# Reading an antibody interface with a PX domain, residue by residue

The target is a chordate PX domain-containing protein, with this sequence: MLSHSVLDANVVDVEKRRNPSKHYVYIIKVTWSDSTCQTIYRRYSKFFDLQMQLLDKFPIEGGQKDPKQRIIPFLPGKILFRRSHIRDVAVKRLRPIDDYCRALVKLPPHISQCDEVFQFFEARPEDLNPPKE

The starting binder is an antibody Fv: VH: QVQLVQSGAEVKKPGASVKVSCKGSGYYFAQFNMHWVRQAPGQRLEWIGEINPEDGKTKYNQKFKGRVTLTVDISASTAYMELSSLRSEDTAVYYCARPLFTGTPFTIPGIWGQGTLVTVSS VL: DVVMTQSPLSLPVTPGEPASISCRSSQSVMDIDGINFLNWYLQKPGQSPQLLIYGASKRASGVPDRFSGSGSGTDFTLKISRVEAEDVGVYYCMQDFEIPYTFGQGTKVEIK

Folding the sequences together gives this model.
Amino acid sequence: MLSHSVLDANVVDVEKRRNPSKHYVYIIKVTWSDSTCQTIYRRYSKFFDLQMQLLDKFPIEGGQKDPKQRIIPFLPGKILFRRSHIRDVAVKRLRPIDDYCRALVKLPPHISQCDEVFQFFEARPEDLNPPKE
Amino acid sequence: QVQLVQSGAEVKKPGASVKVSCKGSGYYFAQFNMHWVRQAPGQRLEWIGEINPEDGKTKYNQKFKGRVTLTVDISASTAYMELSSLRSEDTAVYYCARPLFTGTPFTIPGIWGQGTLVTVSS
Amino acid sequence: DVVMTQSPLSLPVTPGEPASISCRSSQSVMDIDGINFLNWYLQKPGQSPQLLIYGASKRASGVPDRFSGSGSGTDFTLKISRVEAEDVGVYYCMQDFEIPYTFGQGTKVEIK
């Protein structure tokens, strides 16, 4: 079976989606160990899901026992949206989410090459044929 | 290994104050917020507030306006909830709880103390 | 305050059978990112509450896969695919979308 891992992941922009409801997705350029490149689209809730899986699987590296042992990057936190426009929130997160992706793929292989990271960055059918709105 | 151990049951008279302690062990105390939740007999759970041990910032349920104070002693790894001007309807089991994780948007009660019964009677 | 309404309030079950608990919020508890700030707790007789489900659908560590959560916005469901004797207790939904965080009335699940 071919070994296939993420070498680099950069968040280059945000894009509006309307289906099933109005939201934003981050446009991620993924470079794989075989030199192939793919563009994928992930909303913030998928980053939240990934982070929770990683902290559960790697509590030591997540700093859950000792903060000085943390190497898993911080994900941008909960934002009070009552007074914020949805686009403004998405844009403000762009650089922190890019930093998160770049840091995540450079972690030691037992983390950066785990199934959860692989599955998060793996292109899905909807990434190859993204919805027009 | 992660444990939250609370102080023992208290009996108080109306108008008095109570201070419940919650000692955390098996983790870095300052990294996790501490929630306080109560449950009166036969009633639903009721969130009182939370405190961030690192900077002392608090969030309170406005229902307890001016009657509740959350504090921490980091050196003792202990959180405190003080409720003043007690009434009979404050009779409840009081719980401390910390989140399962830190460094994420998920900060709800996860690991709970054993509870402290506070009885307010004349 | 966001009002959380559960149904049913009492749910007698036969072991091995499925169970379903509904929770409705008075306003949406979904944020701009599509994260539902809706959680499920179980309080077994004589015990402290324990977290079962967070973010509408995520199982807390150590929670059996017979527990599942679903729903979005204002309507949420907790399902137990095959009820076991150890699952008896009171189930609470809880929102952490806005302060004060609020719990439902509870659903008492018991063996009939």

Numbering runs sequentially along each chain. Antibody residues are labelled heavy or light, and the rest belong to the target. Every structure and binding effect here is computed, with nothing measured at the bench.

The site includes a helix presenting hydrophobic F48, M52 and L55, which heavy CDR3 covers. Nearby loops supply Q64 and the G77 to I79 stretch. Light CDR1 lies against R43, Y44 and S45 and reaches another helix carrying I86, V89 and R93.

Each round makes one or two substitutions in the template, the best design so far, and is judged against it.

## Light CDR1 and its neighbours

Round 1 combines heavy T104V and light D33Q. Under this pair, predicted binding to the target is worse. In the template, heavy T104 rests on M52 and L55, while light D33 touches Y44 and forms a salt bridge with R93. Valine removes a hydroxyl and glutamine removes the charge. Losing that charge is a plausible cost, but the variant cannot be placed reliably on the target, so the cause stays open.

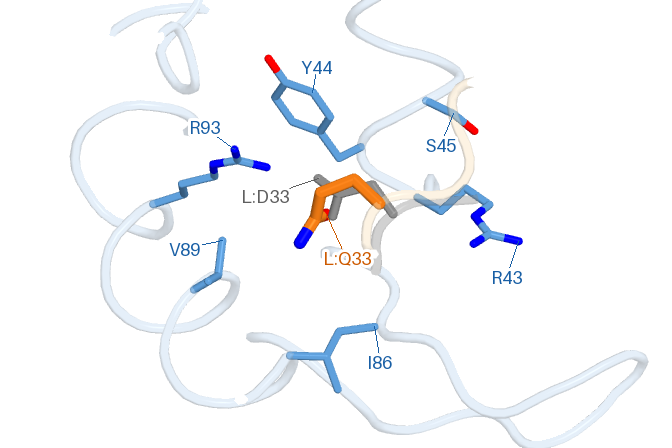
Light D33Q near target R43, Y44 and R93, with the old side chain in gray, the new one in orange and target residues in blue. Here and below, any dashes link polar atoms that lie close in one sampled model; some don't hold up in repeat predictions, and the text doesn't count them.

Round 2 makes light F37Y and light E98M, and the interaction is expected to be essentially unaffected. Tyrosine lies against K78 just as phenylalanine does. Methionine, in light CDR3, gives up a salt bridge to R82 and finds no lasting replacement, which suggests that this bridge contributes little. The template stays.

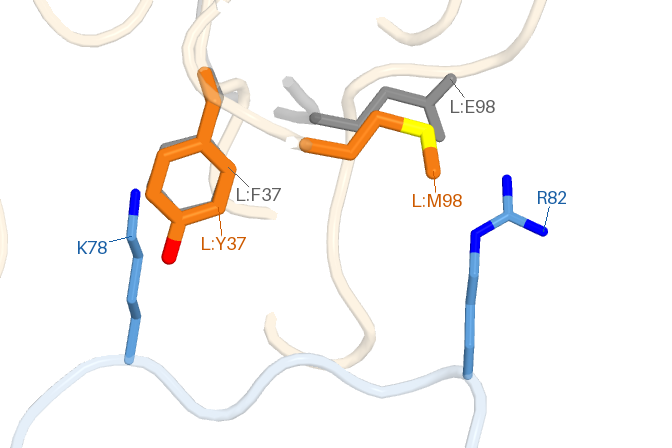
Light F37Y and light E98M with target K78 and R82.

Round 3 pairs light F37Y with light E98Q. The computed outcome against the template is a wash. The ring again meets K78, and the R82 bridge again disappears. With both a greasy and a polar replacement tolerated, the charge at light 98 looks dispensable. Neither substitution is kept.

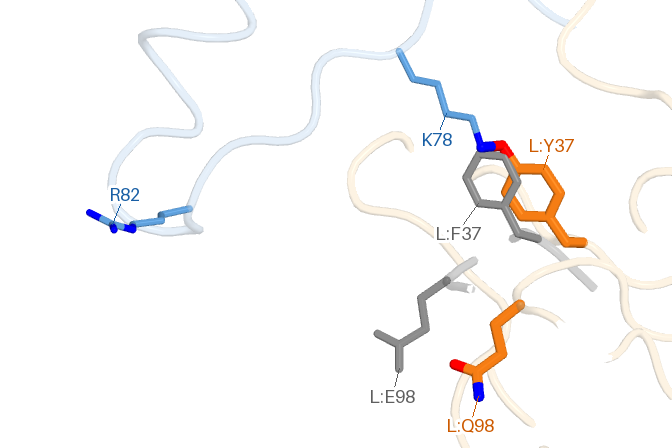
Light F37Y and light E98Q with target K78 and R82.

Round 4 tries heavy G103V, in CDR3. In summary, it is a predicted setback. Glycine only skims Q51, R70 and F74, and valine instead grazes L55. Meanwhile heavy T104 leaves L55, heavy P105 leaves G77, and light D96 loses its salt bridge to K78. A branched side chain probably distorts a turn that suits glycine.

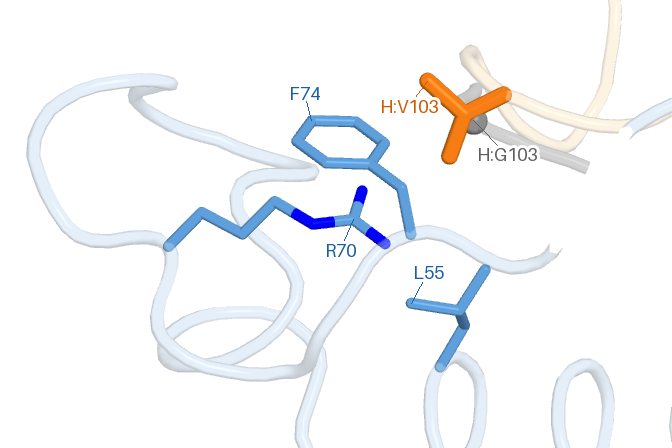
Heavy G103V with target L55, R70 and F74.

Round 5 brings light M30W and light D33E, under which modelled binding is about the same. Methionine has no stable contact, and tryptophan merely brushes S21 and R43. Glutamate preserves the aspartate's contacts, including the R93 bridge, and adds a backbone hydrogen bond with S45. Other hydrogen bonds appear while packing on V89 and D49 is lost, perhaps an even trade. The template is unchanged.

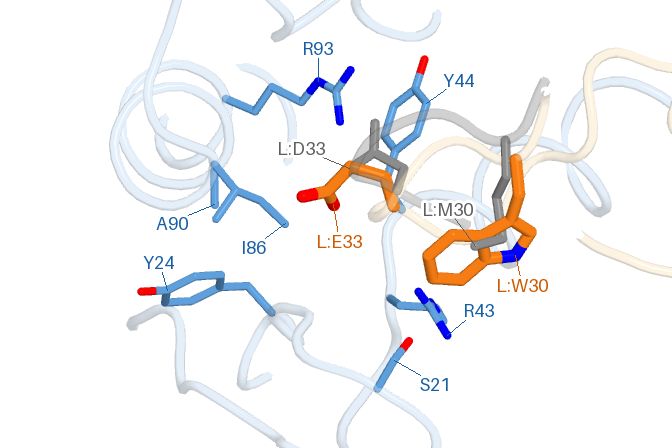
Light D33E and light M30W with target S21, R43, Y44 and R93.

## Heavy CDR3 and the surrounding surface

Round 6 makes heavy T102G, and the interaction is predicted to be favoured. This residue hydrogen-bonds to Q64 through its backbone, so glycine keeps the bond. Heavy P105 loses F48, and the salt bridges of light D96 and light E98 go. The contacts do not explain the gain, though glycine may let the loop settle with less strain. Heavy T102G joins the template.

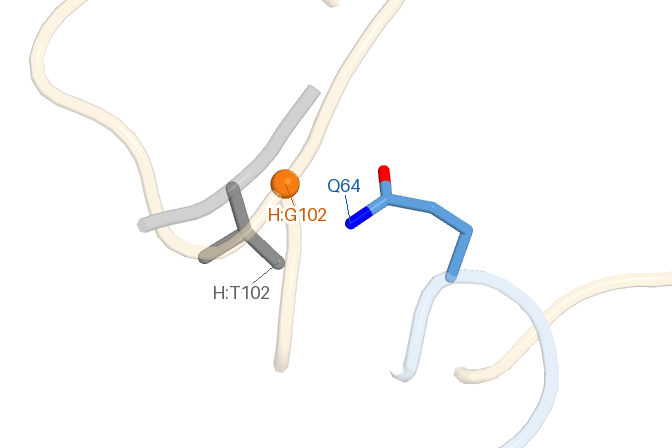
Heavy T102G beside target Q64.

Round 7 combines heavy P109I and light I32F. Compared with the template, the predicted outcome is a gain. Heavy 109 has no persistent target contact in either form. Light F32 keeps the isoleucine's backbone bond to R43 and its packing against I86 and V89, while heavy F106 picks up K78. The larger ring may cover that hydrophobic patch better, or heavy I109 may reshape CDR3. Their effects cannot be separated, and both carry forward.

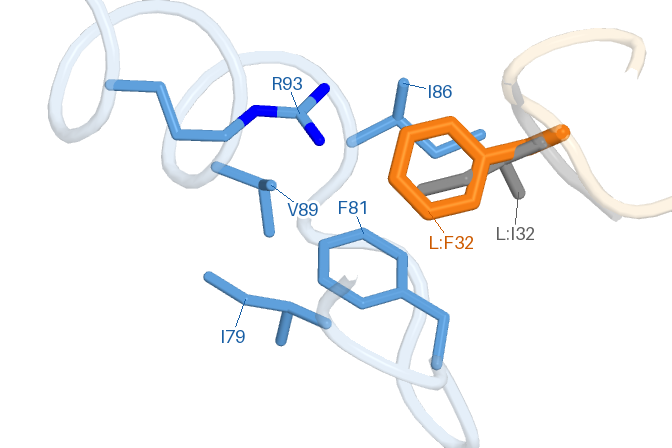
Light I32F among target I79, F81, I86, V89 and R93.

Round 8 tries heavy F101S with heavy I108Y. The computed verdict is a large setback. Heavy F101 spreads across M52, L55 and D56, whereas serine hardly reaches the surface. Tyrosine at heavy 108 retains F48 and adds M52, but heavy T104 loses M52 and light F37 loses K78. Uncovering the helix is a likely cost, although the bulkier tyrosine may share the blame.

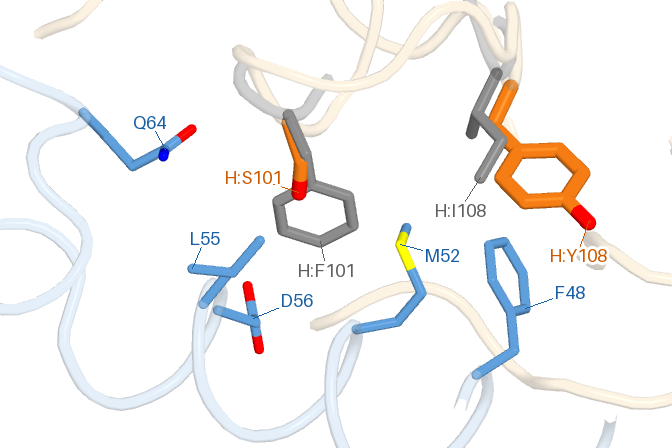
Heavy F101S and heavy I108Y with target F48, M52, L55 and D56.

Round 9 makes heavy P105E. Under this substitution, predicted binding is far worse. Proline sits against G77, while glutamate forms a salt bridge with R70 and hydrogen bonds to Q51 and the L75 backbone. Its neighbours rearrange: heavy F106 trades K78 for Q51, M52 and L55, and heavy T104 comes off M52. The new polar contacts seem to draw the loop into a less favourable position.

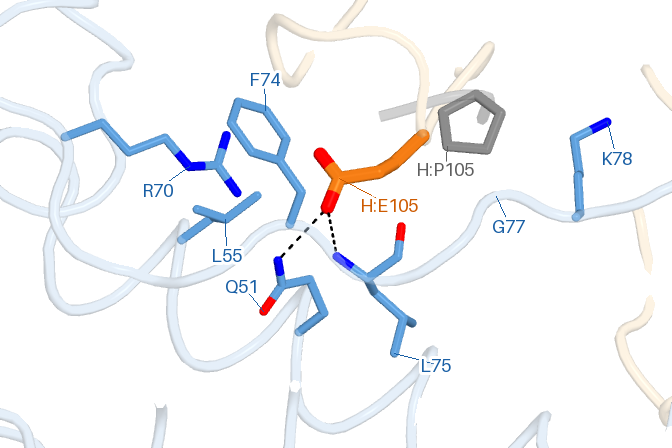
Heavy P105E with target Q51, R70, L75 and G77.

Round 10 pairs heavy Q31L with light Y54E, and the interaction is expected to be disfavoured. In heavy CDR1, leucine cannot make the glutamine's hydrogen bond to the G63 backbone and leans on Q64 instead. In the light framework, glutamate still touches M52, but offers a charge where an aromatic ring suits methionine. Either change could hurt. Heavy CDR1 gains contacts around Q64 and K65, while heavy T104 loses M52 and heavy F106 loses K78.

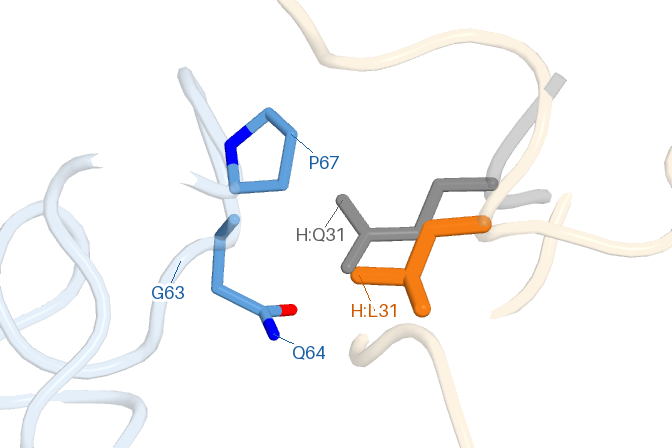
Heavy Q31L with target G63, Q64 and P67.

Round 11 combines heavy N33D and heavy P105E. The modelled outcome relative to the template is a gain. Heavy E105 now keeps the proline's contact with G77, adds I79, and hydrogen-bonds to the backbone of K78 and I79, whose amide groups are natural partners for a carboxylate. Heavy F106 and light F37 both loosen from K78.

Heavy 33 has no steady contact before or after, yet it is the only difference from round 9. Its effect therefore appears indirect, perhaps a negative charge steering heavy E105 toward different partners. Heavy N33D is not tested alone, and the pair enters the template together.

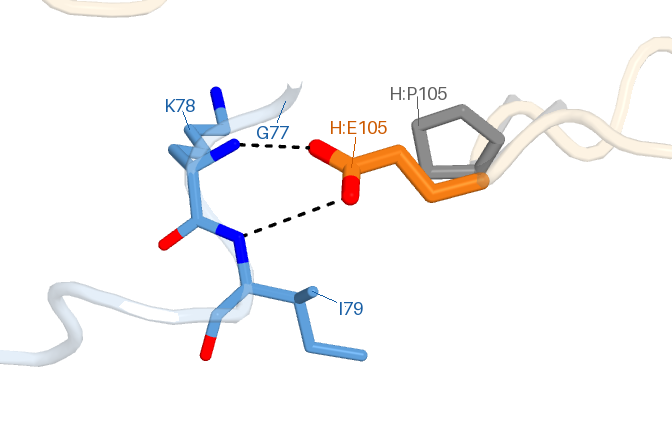
Heavy P105E with target G77, K78 and I79.

## Around target K78 and R93

Round 12 makes heavy G103P and light D33E. In short, the prediction is a major setback. Proline presses on F74, which glycine only skims, and light E33 keeps the R93 bridge. But the antibody shifts, taking heavy T104 off M52 and heavy E105 off G77 and the K78 backbone. Since light D33E is tolerated in round 5 and heavy G103V is unfavourable in round 4, the rigid proline is the stronger suspect.

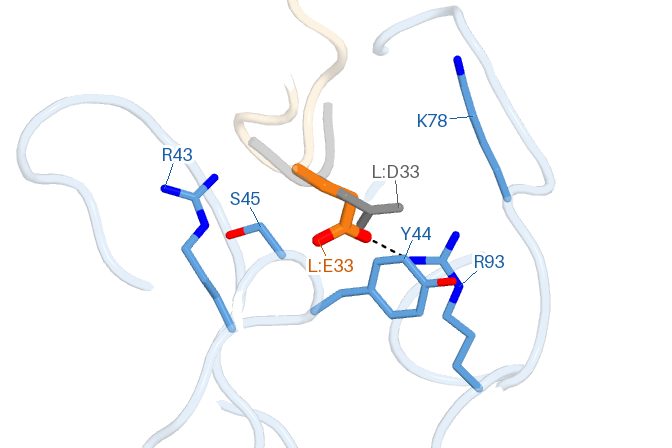
Light D33E with target R43, Y44, S45 and R93.

Round 13 tries light F37E, under which computed binding is much worse. The phenylalanine now only grazes K78, and glutamate makes a salt bridge with it. However, heavy E105 abandons G77 and the K78 backbone for Q51, R70 and L75, its partners in round 9, and heavy T104 loses M52. Another acid near K78 may repel heavy E105, costing more than the bridge returns.

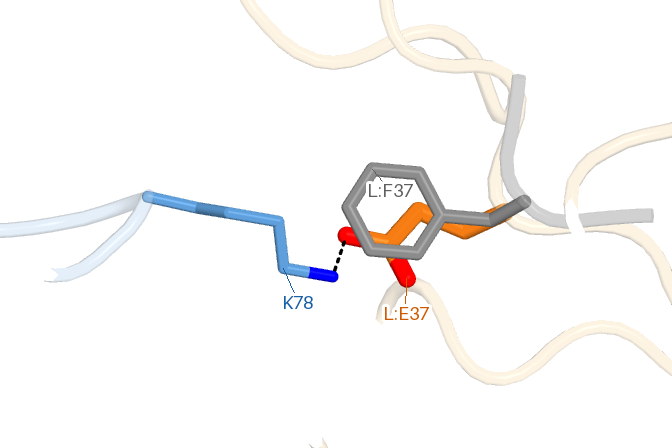
Light F37E beside target K78.

Round 14 pairs light F32P with light S61T, and the interaction is predicted to be disfavoured. Proline retains I86 and the backbone bond to R43, but lacks the ring's reach to K78 and V89. Next door, light D33 loses its backbone bond with S45. Threonine, in light CDR2, turns a faint contact with D56 into a hydrogen bond, apparently too little to offset the losses in CDR1.

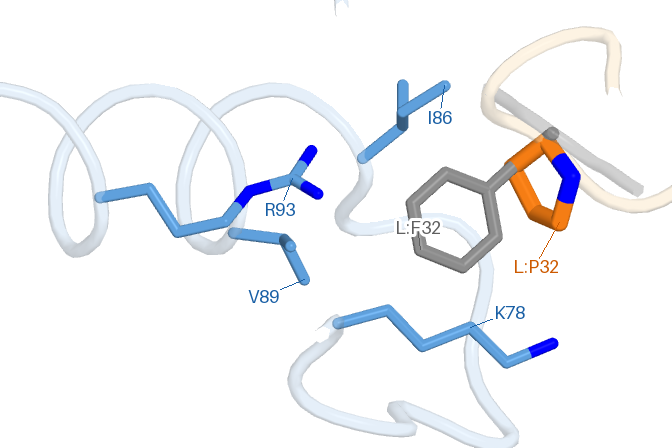
Light F32P with target K78, I86, V89 and R93.

Round 15 makes light D31E. Against the template, the predicted outcome is a large loss. Aspartate forms a salt bridge with K78. Glutamate, one carbon longer, still touches K78 but bridges to R93 and hydrogen-bonds to the I79 backbone. Heavy E105 loses its K78 bond and I79 packing, and heavy T104 leaves M52. The longer acid seems to compete for the loop that heavy E105 holds.

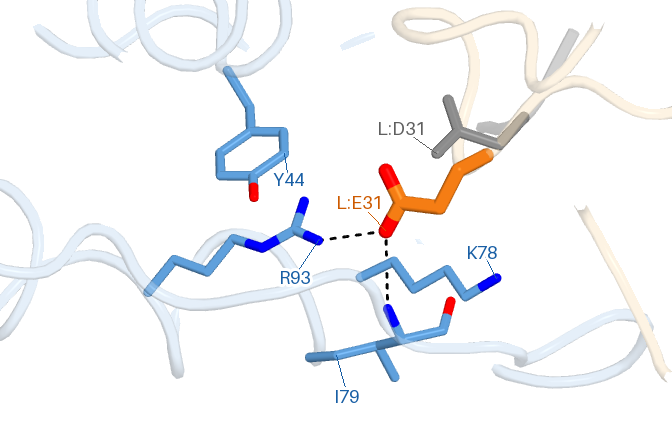
Light D31E with target Y44, K78, I79 and R93.

## The target helix from F48 to D56

Round 16 combines heavy Q31V and heavy F101S. The summary is a large predicted setback. Valine keeps P67 but drops the hydrogen bond to G63, and serine makes only glancing contact with M52, L55 and D56. The antibody moves, and despite new contacts from heavy CDR1, heavy CDR3 loses holds on Q64, M52 and G77. Both variants containing heavy F101S fare badly, pointing to the ring's importance without isolating it.

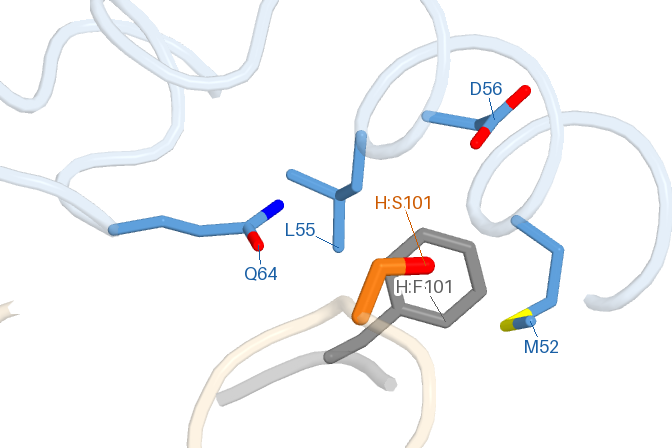
Heavy F101S with target M52, L55, D56 and Q64.

Round 17 makes heavy I108H and light S61E. Under this pair, binding is expected to be far worse. In the template, heavy I108 nestles against F48 and light S61 lies at the edge of D56. Histidine would bring polarity to a hydrophobic contact, and glutamate would set one acid near another. Both explanations are tentative, because the variant yields no dependable model of the complex.

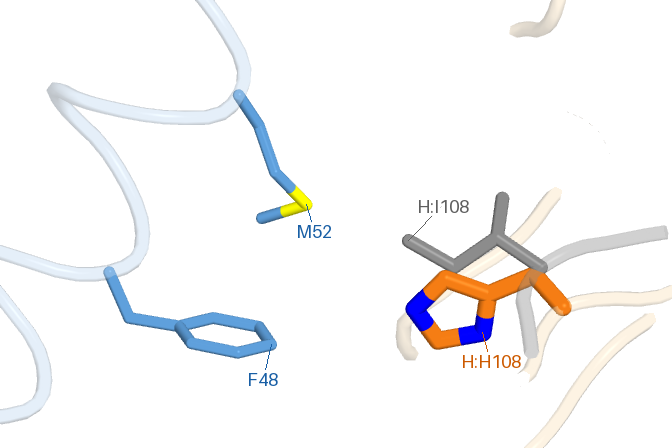
Heavy I108H with target F48 and M52.

## The whole interface

The best design comes from round 11 and carries heavy N33D, heavy T102G, heavy P105E, heavy P109I and light I32F. Its predicted binding is far better than the starting antibody's, and its interface is modelled with confidence.

Its sequence is: VH: QVQLVQSGAEVKKPGASVKVSCKGSGYYFAQFDMHWVRQAPGQRLEWIGEINPEDGKTKYNQKFKGRVTLTVDISASTAYMELSSLRSEDTAVYYCARPLFGGTEFTIIGIWGQGTLVTVSS VL: DVVMTQSPLSLPVTPGEPASISCRSSQSVMDFDGINFLNWYLQKPGQSPQLLIYGASKRASGVPDRFSGSGSGTDFTLKISRVEAEDVGVYYCMQDFEIPYTFGQGTKVEIK

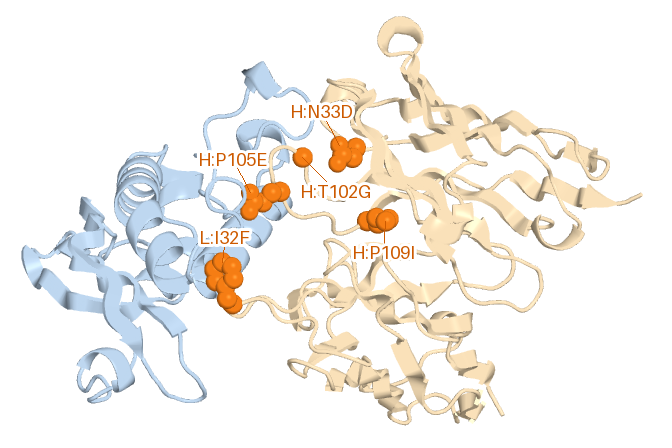
The final complex, with the target in pale blue, the antibody in pale orange and side chains that differ from the start as orange spheres.

The predictions favour hydrophobic cover for the target's helices: an aromatic heavy F101 over M52 and L55, heavy F106 and heavy I108 on F48, light Y54 on M52, and a large side chain such as light F32 on I86 and V89. Most of the evidence here comes from paired substitutions, so individual contributions remain uncertain.

They also favour precisely placed acids. Light 31 suits a short aspartate facing K78, while light 33 appears to accept either acid opposite R93. Glutamate at heavy 105 is favoured when it holds the K78 and I79 backbone, an arrangement seen only alongside heavy D33. Glycine is preferred at heavy 102 and 103, and glutamine at heavy 31 supplies a hydrogen bond to G63.

The changes to avoid, on these predictions, are shrinking heavy F101 or light F32, crowding or stiffening heavy 103, and adding an acid at light 37. A new salt bridge is a poor trade on this target if it pulls heavy CDR3 away from M52 and the G77 to I79 loop.